# Reading the interface between a minibinder and a PIN domain

The starting design is a 70-residue minibinder that rests its second and third helices, with nearby loops, against a PIN domain from Thermoprotei. All structures and outcomes here are predicted by a model, and none is measured in an experiment.

Target: MRVILDTSFLLPFLGIRTDEPVMKALPRLRGHELYYSELSVLEALWKIVKVVSPDGVEVVLRGLSEVRGHMRRAEVDEGAVKAALELYRLGHRDLIDGLLYGTALSHGFKLLTIDRTLTDFVRGKGYPDVFIGPDEL

Starting design: MKILKLSKKDKKKIKKELKKLDKDAPFLEAKMVFMPLASEALPGDYTPEEVKQMGQMAVKAYEQFKKDEQ

Modelled complex:
């Protein structure tokens, strides 16, 4: 499958332990075409600035190099922006999540996530279901 | 400062699972195997130093895998 990763699935490659369902699913990423957004990289960096020491920066930088060298960067296009703004107006205030969803939709990717707030909201509004969970890899 | 250490049993399990990768597998794919197994073996929240140690252990495991596949 062509799969775009949400932020939680990038964190382990930067050296950061996260939720058990995400960690257990990492081996299942093999054999898929993996995509990432620089928006997810930014969000990952925001989550880890307090937990990465100066000595740990090398681990993060190597992880970013591996992600950028072995996953494909997905561009945020006008379609992604449109979807994100529509979801925002309907009540989904996390613009980064909305842009990630819109990116998956416009490129025909599956969005790998465990975020029930996002998935329940999108499905409840009747938008296309592009989501996969870690158990569906 | 605490020094993280994988047991001999956990190192053997990780090595066994790494052998299932293609011989030319990149480090990112090795992390897909190493990180969940190492995290299970060494539970809890990591300090910044422990995050660094996990990354160094991943590199060492991958370097050994590459040597074994030569």
């Amino acid at each position: 499958m062509r799969v775009i990763l949400d932020t939680s699935f990038l964190l382990p490659f930067l050296g950061i332990r996260t939720d058990e369902p995400v960690m257990k699913a990492l081996p299942r990423l093999r054999g898929h075409e993996l995509y990432y957004s620089e928006l997810s990289v930014l969000e990952a960096l925001w989550k880890i600035v307090k937990v990465v020491s100066p000595d740990g920066v090398e681990v993060v930088l190597r992880g970013l190099s591996e992600v950028r060298g072995h996953m494909r960067r997905a561009e945020v296009d006008e379609g992604a922006v449109k979807a994100a703004l529509e979801l925002y107006r309907l009540g989904h205030r996390d613009l980064i999540d909305g842009l990630l969803y819109g990116t998956a939709l416009s490129h025909g990717f599956k969005l790998l996530t465990i975020d029930r707030t996002l998935t329940d909201f999108v499905r409840g509004k009747g938008y296309p279901d592009v989501f996969i969970g870690p158990d569906e890899l | 400062m605490k020094i993280l250490k994988l047991s001999k049993k956990d190192k053997k399990k990780i090595k066994k699972e790494l052998k299932k990768l293609d011989k030319d597998a990149p480090f990112l794919e090795a992390k897909m195997v190493f990180m969940p197994l190492a995290s299970e073996a060494l539970p809890g929240d990591y300090t910044p130093e422990e995050v660094k140690q996990m990354g160094q252990m991943a590199v060492k495991a991958y370097e050994q895998f590459k040597k074994d596949e030569q």

On the binder's second helix, Leu28, Lys31 and Met32 gather around target Phe13. Binder Ser39 and Tyr46 meet Arg17 in a target loop, while the third helix touches target Ile16 and the stretch from Val51 to Gly56. Each step is compared with the current lead, initially this design.

## Glutamate in place of Pro36

Binder Pro36, in the second helix, rests against target Pro27. What happens with glutamate there?

Computed binding goes down sharply, and the binder has no reliable placement. A charged, flexible side chain probably makes a poor partner for the target's nonpolar proline ring.

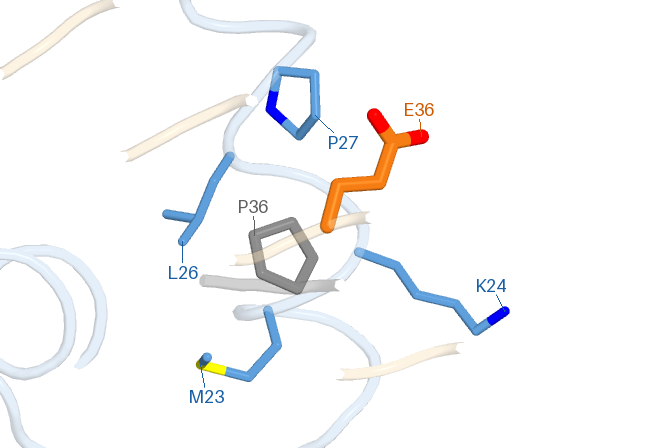
Glutamate in place of binder Pro36 near target Leu26 and Pro27, with the old side chain gray, the new one orange and target residues blue. Only one of the repeated predictions is pictured each time, with dashes for its possible hydrogen bonds; the discussion ignores those that don't recur across predictions.

## Glutamine in place of Leu21, tryptophan in place of Tyr46

In the binder's loops, Leu21 touches target Arg30 and Tyr46 touches target Arg17. How do glutamine and tryptophan, respectively, compare?

The pair brings a large predicted loss and leaves the pose uncertain. Reduced nonpolar contact or an oversized ring could be responsible, but the two effects cannot be separated.

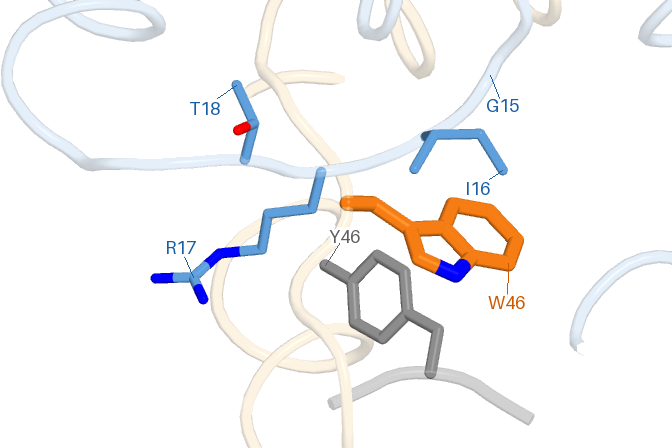
Tryptophan in place of binder Tyr46, near target Ile16 and Arg17.

## Aspartate in place of Leu28

Binder Leu28 nestles among target Phe13, Glu66, Val67, His70 and Met71, with a hydrogen bond from its backbone to Glu66. What does aspartate do here?

It is strongly disfavored by the calculation, and no dependable pose emerges. The likely cost is burying a negative charge in a largely nonpolar pocket beside acidic Glu66.

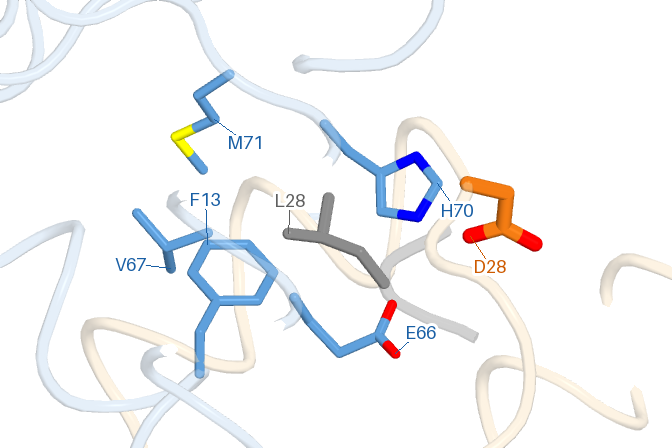
Aspartate in place of binder Leu28, among target Phe13, Glu66 and His70.

## Valine in place of Met32

From the second helix, binder Met32 reaches target Phe13, Leu26, Leu29 and Arg30. How does valine fare?

Predicted binding is far weaker, with no trustworthy placement. Valine is also nonpolar, but it is probably too short to span this patch, and its branching near the backbone suits helices less well.

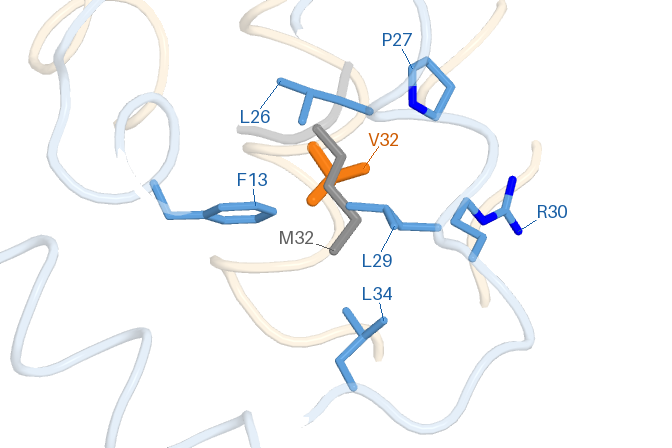
Valine in place of binder Met32, near target Phe13, Leu26, Leu29 and Arg30.

## Tryptophan in place of Lys31, methionine in place of Lys52

Binder Lys31 lies against target Phe13 and hydrogen-bonds to its backbone, while binder Lys52, in the third helix, touches target Asp55 and Gly56. What follows when they become tryptophan and methionine?

Computed binding is about unchanged, so the starting design remains the current lead. Tryptophan contacts target Phe13, Gly15 and Val59, and methionine contacts target Ile16 and Gly56. The added nonpolar packing may offset the lost lysine contacts.

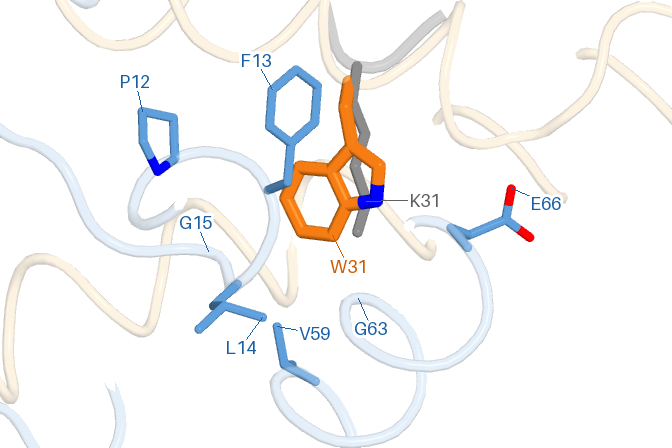
Tryptophan in place of binder Lys31, near target Phe13, Gly15 and Val59.

## Aspartate in place of Val51

Binder Val51, in the third helix, leans on target Ile16. What is the effect of aspartate?

The predicted gain is large, and this variant becomes the current lead. Asp51 lies against target Arg17, whose positive charge plausibly favors an acidic neighbor. Nearby contacts also adjust: binder Met35 reaches target Pro12, and binder Lys52 hydrogen-bonds to the backbone of target Val51.

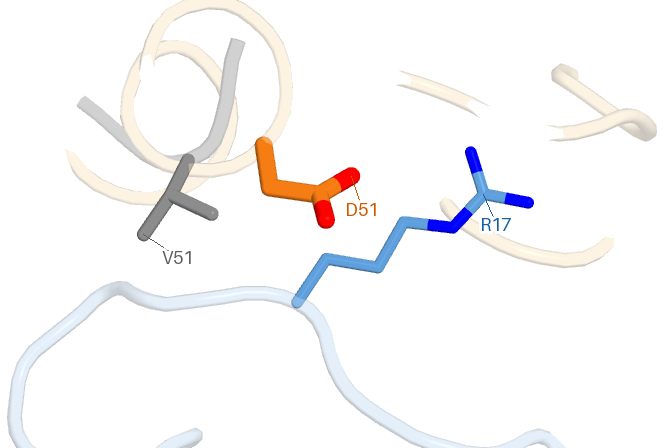
Aspartate in place of binder Val51, beside target Arg17.

## Glutamine in place of Lys52, lysine in place of Gln56

Binder Lys52 now hydrogen-bonds to target Ser53 and the backbone of target Val51. A turn along the helix, binder Gln56 only grazes target Asp55, Gly56 and Val59. What if the two side chains trade places?

Computed binding goes up, and both mutations join Asp51 in the current lead. Gln52 packs against target Ile16 and Val52 and hydrogen-bonds to the target backbone at Val51 and Ser53. Lys56 forms a salt bridge with target Asp55 and a hydrogen bond with Ser53. The positive charge seems better placed, though neither mutation can be credited alone.

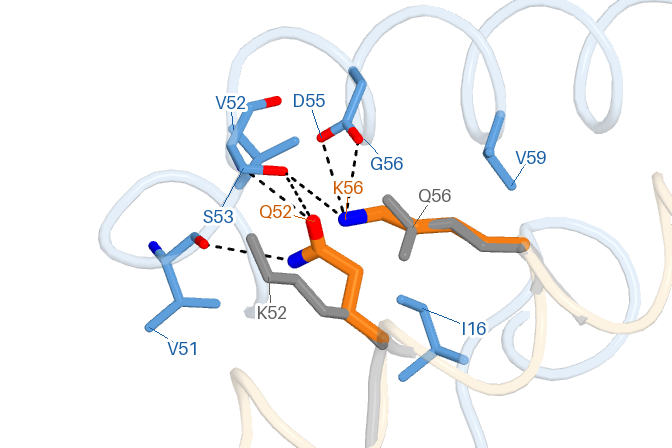
Glutamine in place of binder Lys52 and lysine in place of binder Gln56, near target Ile16, Ser53 and Asp55.

## Leucine in place of Phe27

Binder Phe27 opens the second helix, lying against target Arg62 and Glu66 with its backbone hydrogen-bonded to Glu66. How does leucine compare?

It scores about level with the current lead and is not kept. Leucine retains both partners and the backbone bond, suggesting that this contact does not require an aromatic ring.

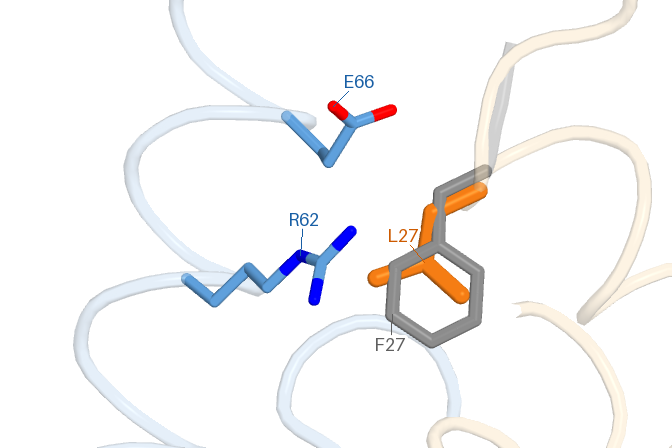
Leucine in place of binder Phe27, beside target Arg62 and Glu66.

## Threonine in place of Lys31

Binder Lys31 still touches target Phe13 and bonds to its backbone. What does threonine change?

Predicted binding stays much the same, and the current lead keeps lysine. Threonine touches Phe13 without the hydrogen bond, so that bond appears to contribute little overall.

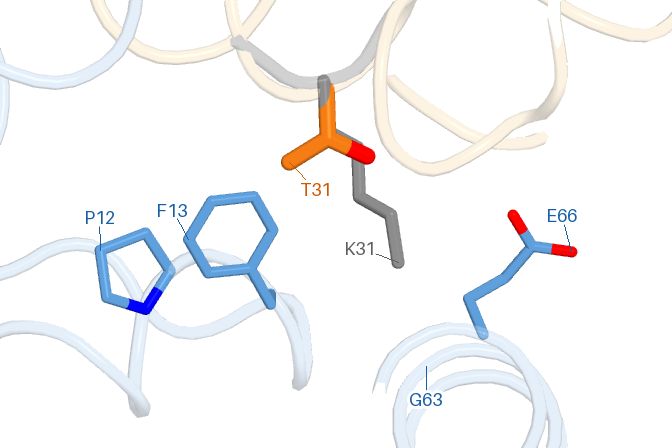
Threonine in place of binder Lys31, near target Pro12 and Phe13.

## Valine in place of Asp51, tyrosine in place of Gln52

In the current lead, binder Asp51 makes a salt bridge and a backbone-to-backbone hydrogen bond with target Arg17. Binder Gln52 touches target Ile16 and Val52 and bonds to the nearby backbone. How do valine and tyrosine fare?

The variant scores below the current lead. Valine touches target Ile16 and Arg17, and tyrosine spreads over target Ile16, Val52, Gly56 and Val60. Both positions lose their polar bonds, and the broader packing apparently fails to compensate.

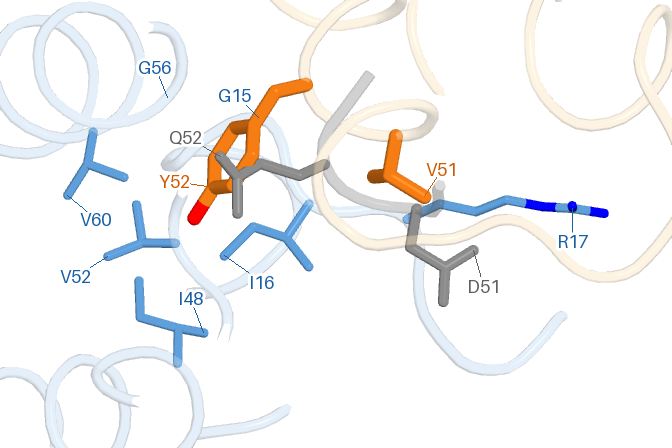
Valine in place of binder Asp51 and tyrosine in place of binder Gln52, near target Ile16, Arg17 and Val52.

## Tryptophan in place of Phe27, leucine in place of Gly55

Binder Phe27 rests on target Arg62 and Glu66, while binder Gly55, in the third helix, shares a backbone hydrogen bond with target Gly15. What happens with tryptophan and leucine?

Computed binding goes down steeply. Tryptophan keeps the same neighbors, but binder positions 27 and 28 lose their backbone bonds to Glu66. Leucine touches target Gly15 and Val59 without the bond glycine makes. Its side chain may hold the backbones apart, although tryptophan could also contribute to the loss.

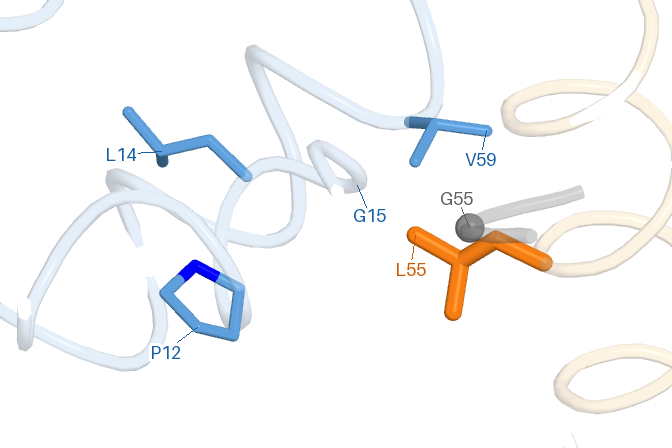
Leucine in place of binder Gly55, near target Gly15 and Val59.

## Histidine in place of Tyr62

Binder Tyr62, in the third helix, only brushes target Arg62. What does histidine do?

Predicted binding is weaker. Histidine makes equally little contact, so the direct interaction does not explain the result. The effect may be indirect, as binder Phe27 loses its backbone bond to target Glu66 and binder Glu29 leaves target Arg30.

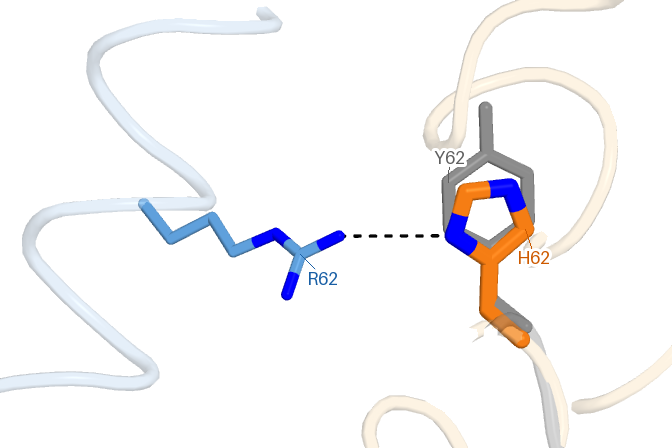
Histidine in place of binder Tyr62, near target Arg62.

## Phenylalanine in place of Glu29, isoleucine in place of Lys31

On the second helix, binder Glu29 touches target Arg30, and binder Lys31 engages target Phe13. How does the design respond to phenylalanine and isoleucine?

The calculation strongly disfavors the pair and gives no reliable pose. Since position 31 tolerates threonine, removing the acid beside Arg30 is a plausible cause, but isoleucine cannot be ruled out.

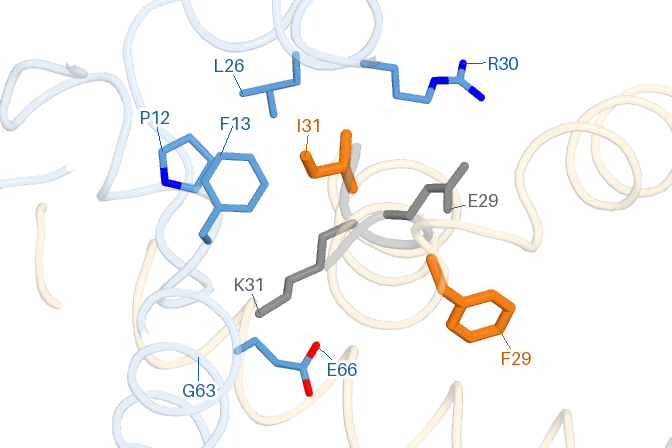
Phenylalanine in place of binder Glu29 and isoleucine in place of binder Lys31, near target Phe13 and Arg30.

## Phenylalanine in place of Met54

Binder Met54, in the third helix, lies against target Arg17. What follows with phenylalanine?

Predicted binding is stronger, and the mutation enters the current lead. Phe54 keeps the Arg17 contact, and binder Ser39 regains packing against that arginine. A flat aromatic ring may support the positively charged guanidinium group better than flexible methionine does.

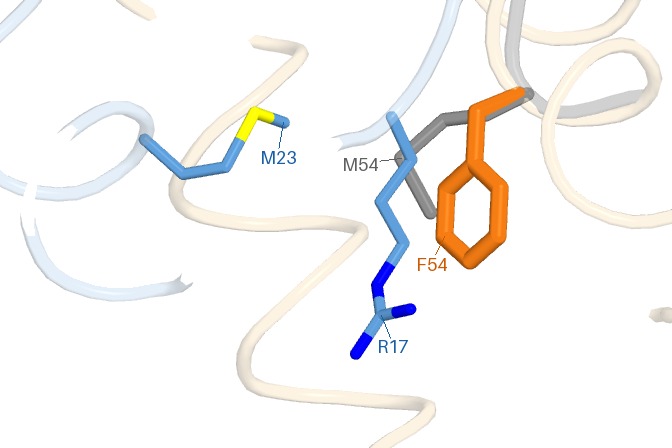
Phenylalanine in place of binder Met54, near target Arg17 and Met23.

## Isoleucine in place of Tyr46, arginine in place of Lys56

Binder Tyr46 flanks target Arg17, while binder Lys56 bonds to target Ser53 and Asp55. How do isoleucine and arginine compare?

Together they bring a predicted loss. Isoleucine scarcely reaches Arg17, which also loses hydrogen bonds to binder Ser39 and Asp51. The new arginine touches target Asp55 and Gly56 without lysine's salt bridge or hydrogen bond. Either disruption could account for the decline.

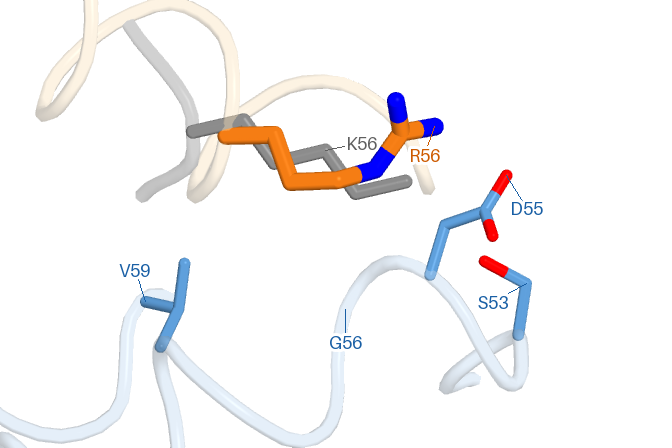
Arginine in place of binder Lys56, near target Ser53, Asp55 and Gly56.

## Glutamine in place of Pro26, arginine in place of Lys31

Binder Pro26, in the loop before the second helix, touches target His70, and binder Lys31 bonds to the backbone of target Phe13. What happens with glutamine and arginine?

The variant scores far below the current lead. Both positions keep their contacts, yet the binder shifts and its Leu28 loses the backbone bond to target Glu66. Proline's rigidity may help position the helix, though arginine's effect is not tested separately.

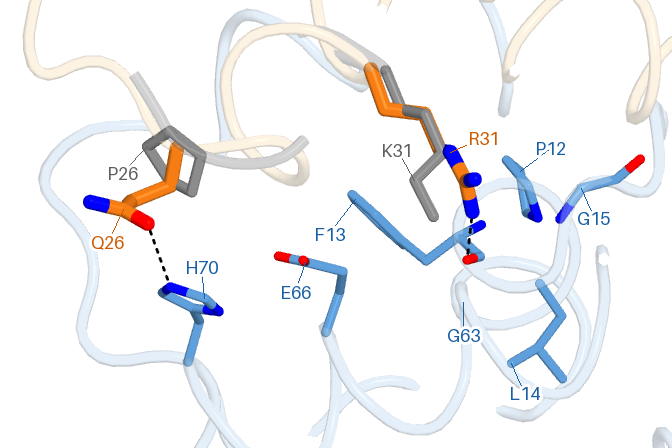
Glutamine in place of binder Pro26 and arginine in place of binder Lys31, near target Phe13, Glu66 and His70.

## The design and its target

The best design overall carries aspartate in place of Val51, glutamine in place of Lys52, phenylalanine in place of Met54 and lysine in place of Gln56, all on the third helix. Its predicted binding is far stronger than that of the start, and its interface is modelled with confidence.

Final design: MKILKLSKKDKKKIKKELKKLDKDAPFLEAKMVFMPLASEALPGDYTPEEDQQFGKMAVKAYEQFKKDEQ

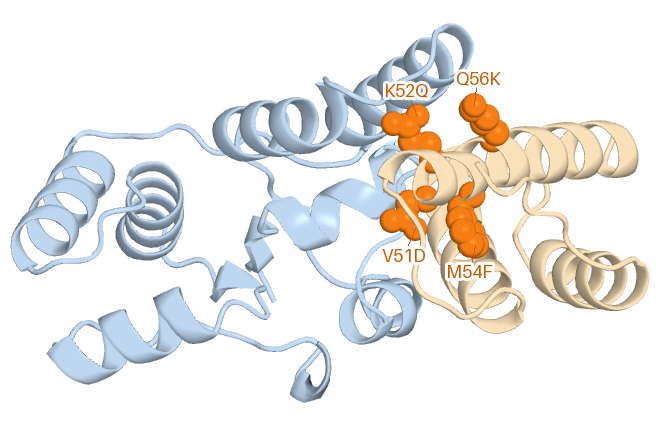
The whole final complex, with the target pale blue, the binder pale orange and side chains that differ from the start as orange spheres.

On the second helix, the predictions favor nonpolar side chains that fit the target's surface: binder Leu28 and the long Met32 around target Phe13, and binder Pro36 against target Pro27. An acid at 28 or 36, or valine at 32, brings a large predicted loss. Binder positions 27 and 31 allow more freedom, accepting leucine and threonine respectively.

Around target Arg17, the calculation favors an acid at binder position 51 and an aromatic ring at 54, alongside Ser39 and Tyr46. It also favors binder Gln52 and Lys56 together, facing the target from Val52 to Asp55. Binder Tyr62 is preferred over histidine despite its slight contact, and paired mutations suggest, less firmly, keeping Pro26, Glu29, Tyr46 and Gly55. The predictions argue against burying charge in the nonpolar patch, trading salt bridges and hydrogen bonds for bulk, and crowding the place where the two backbones meet.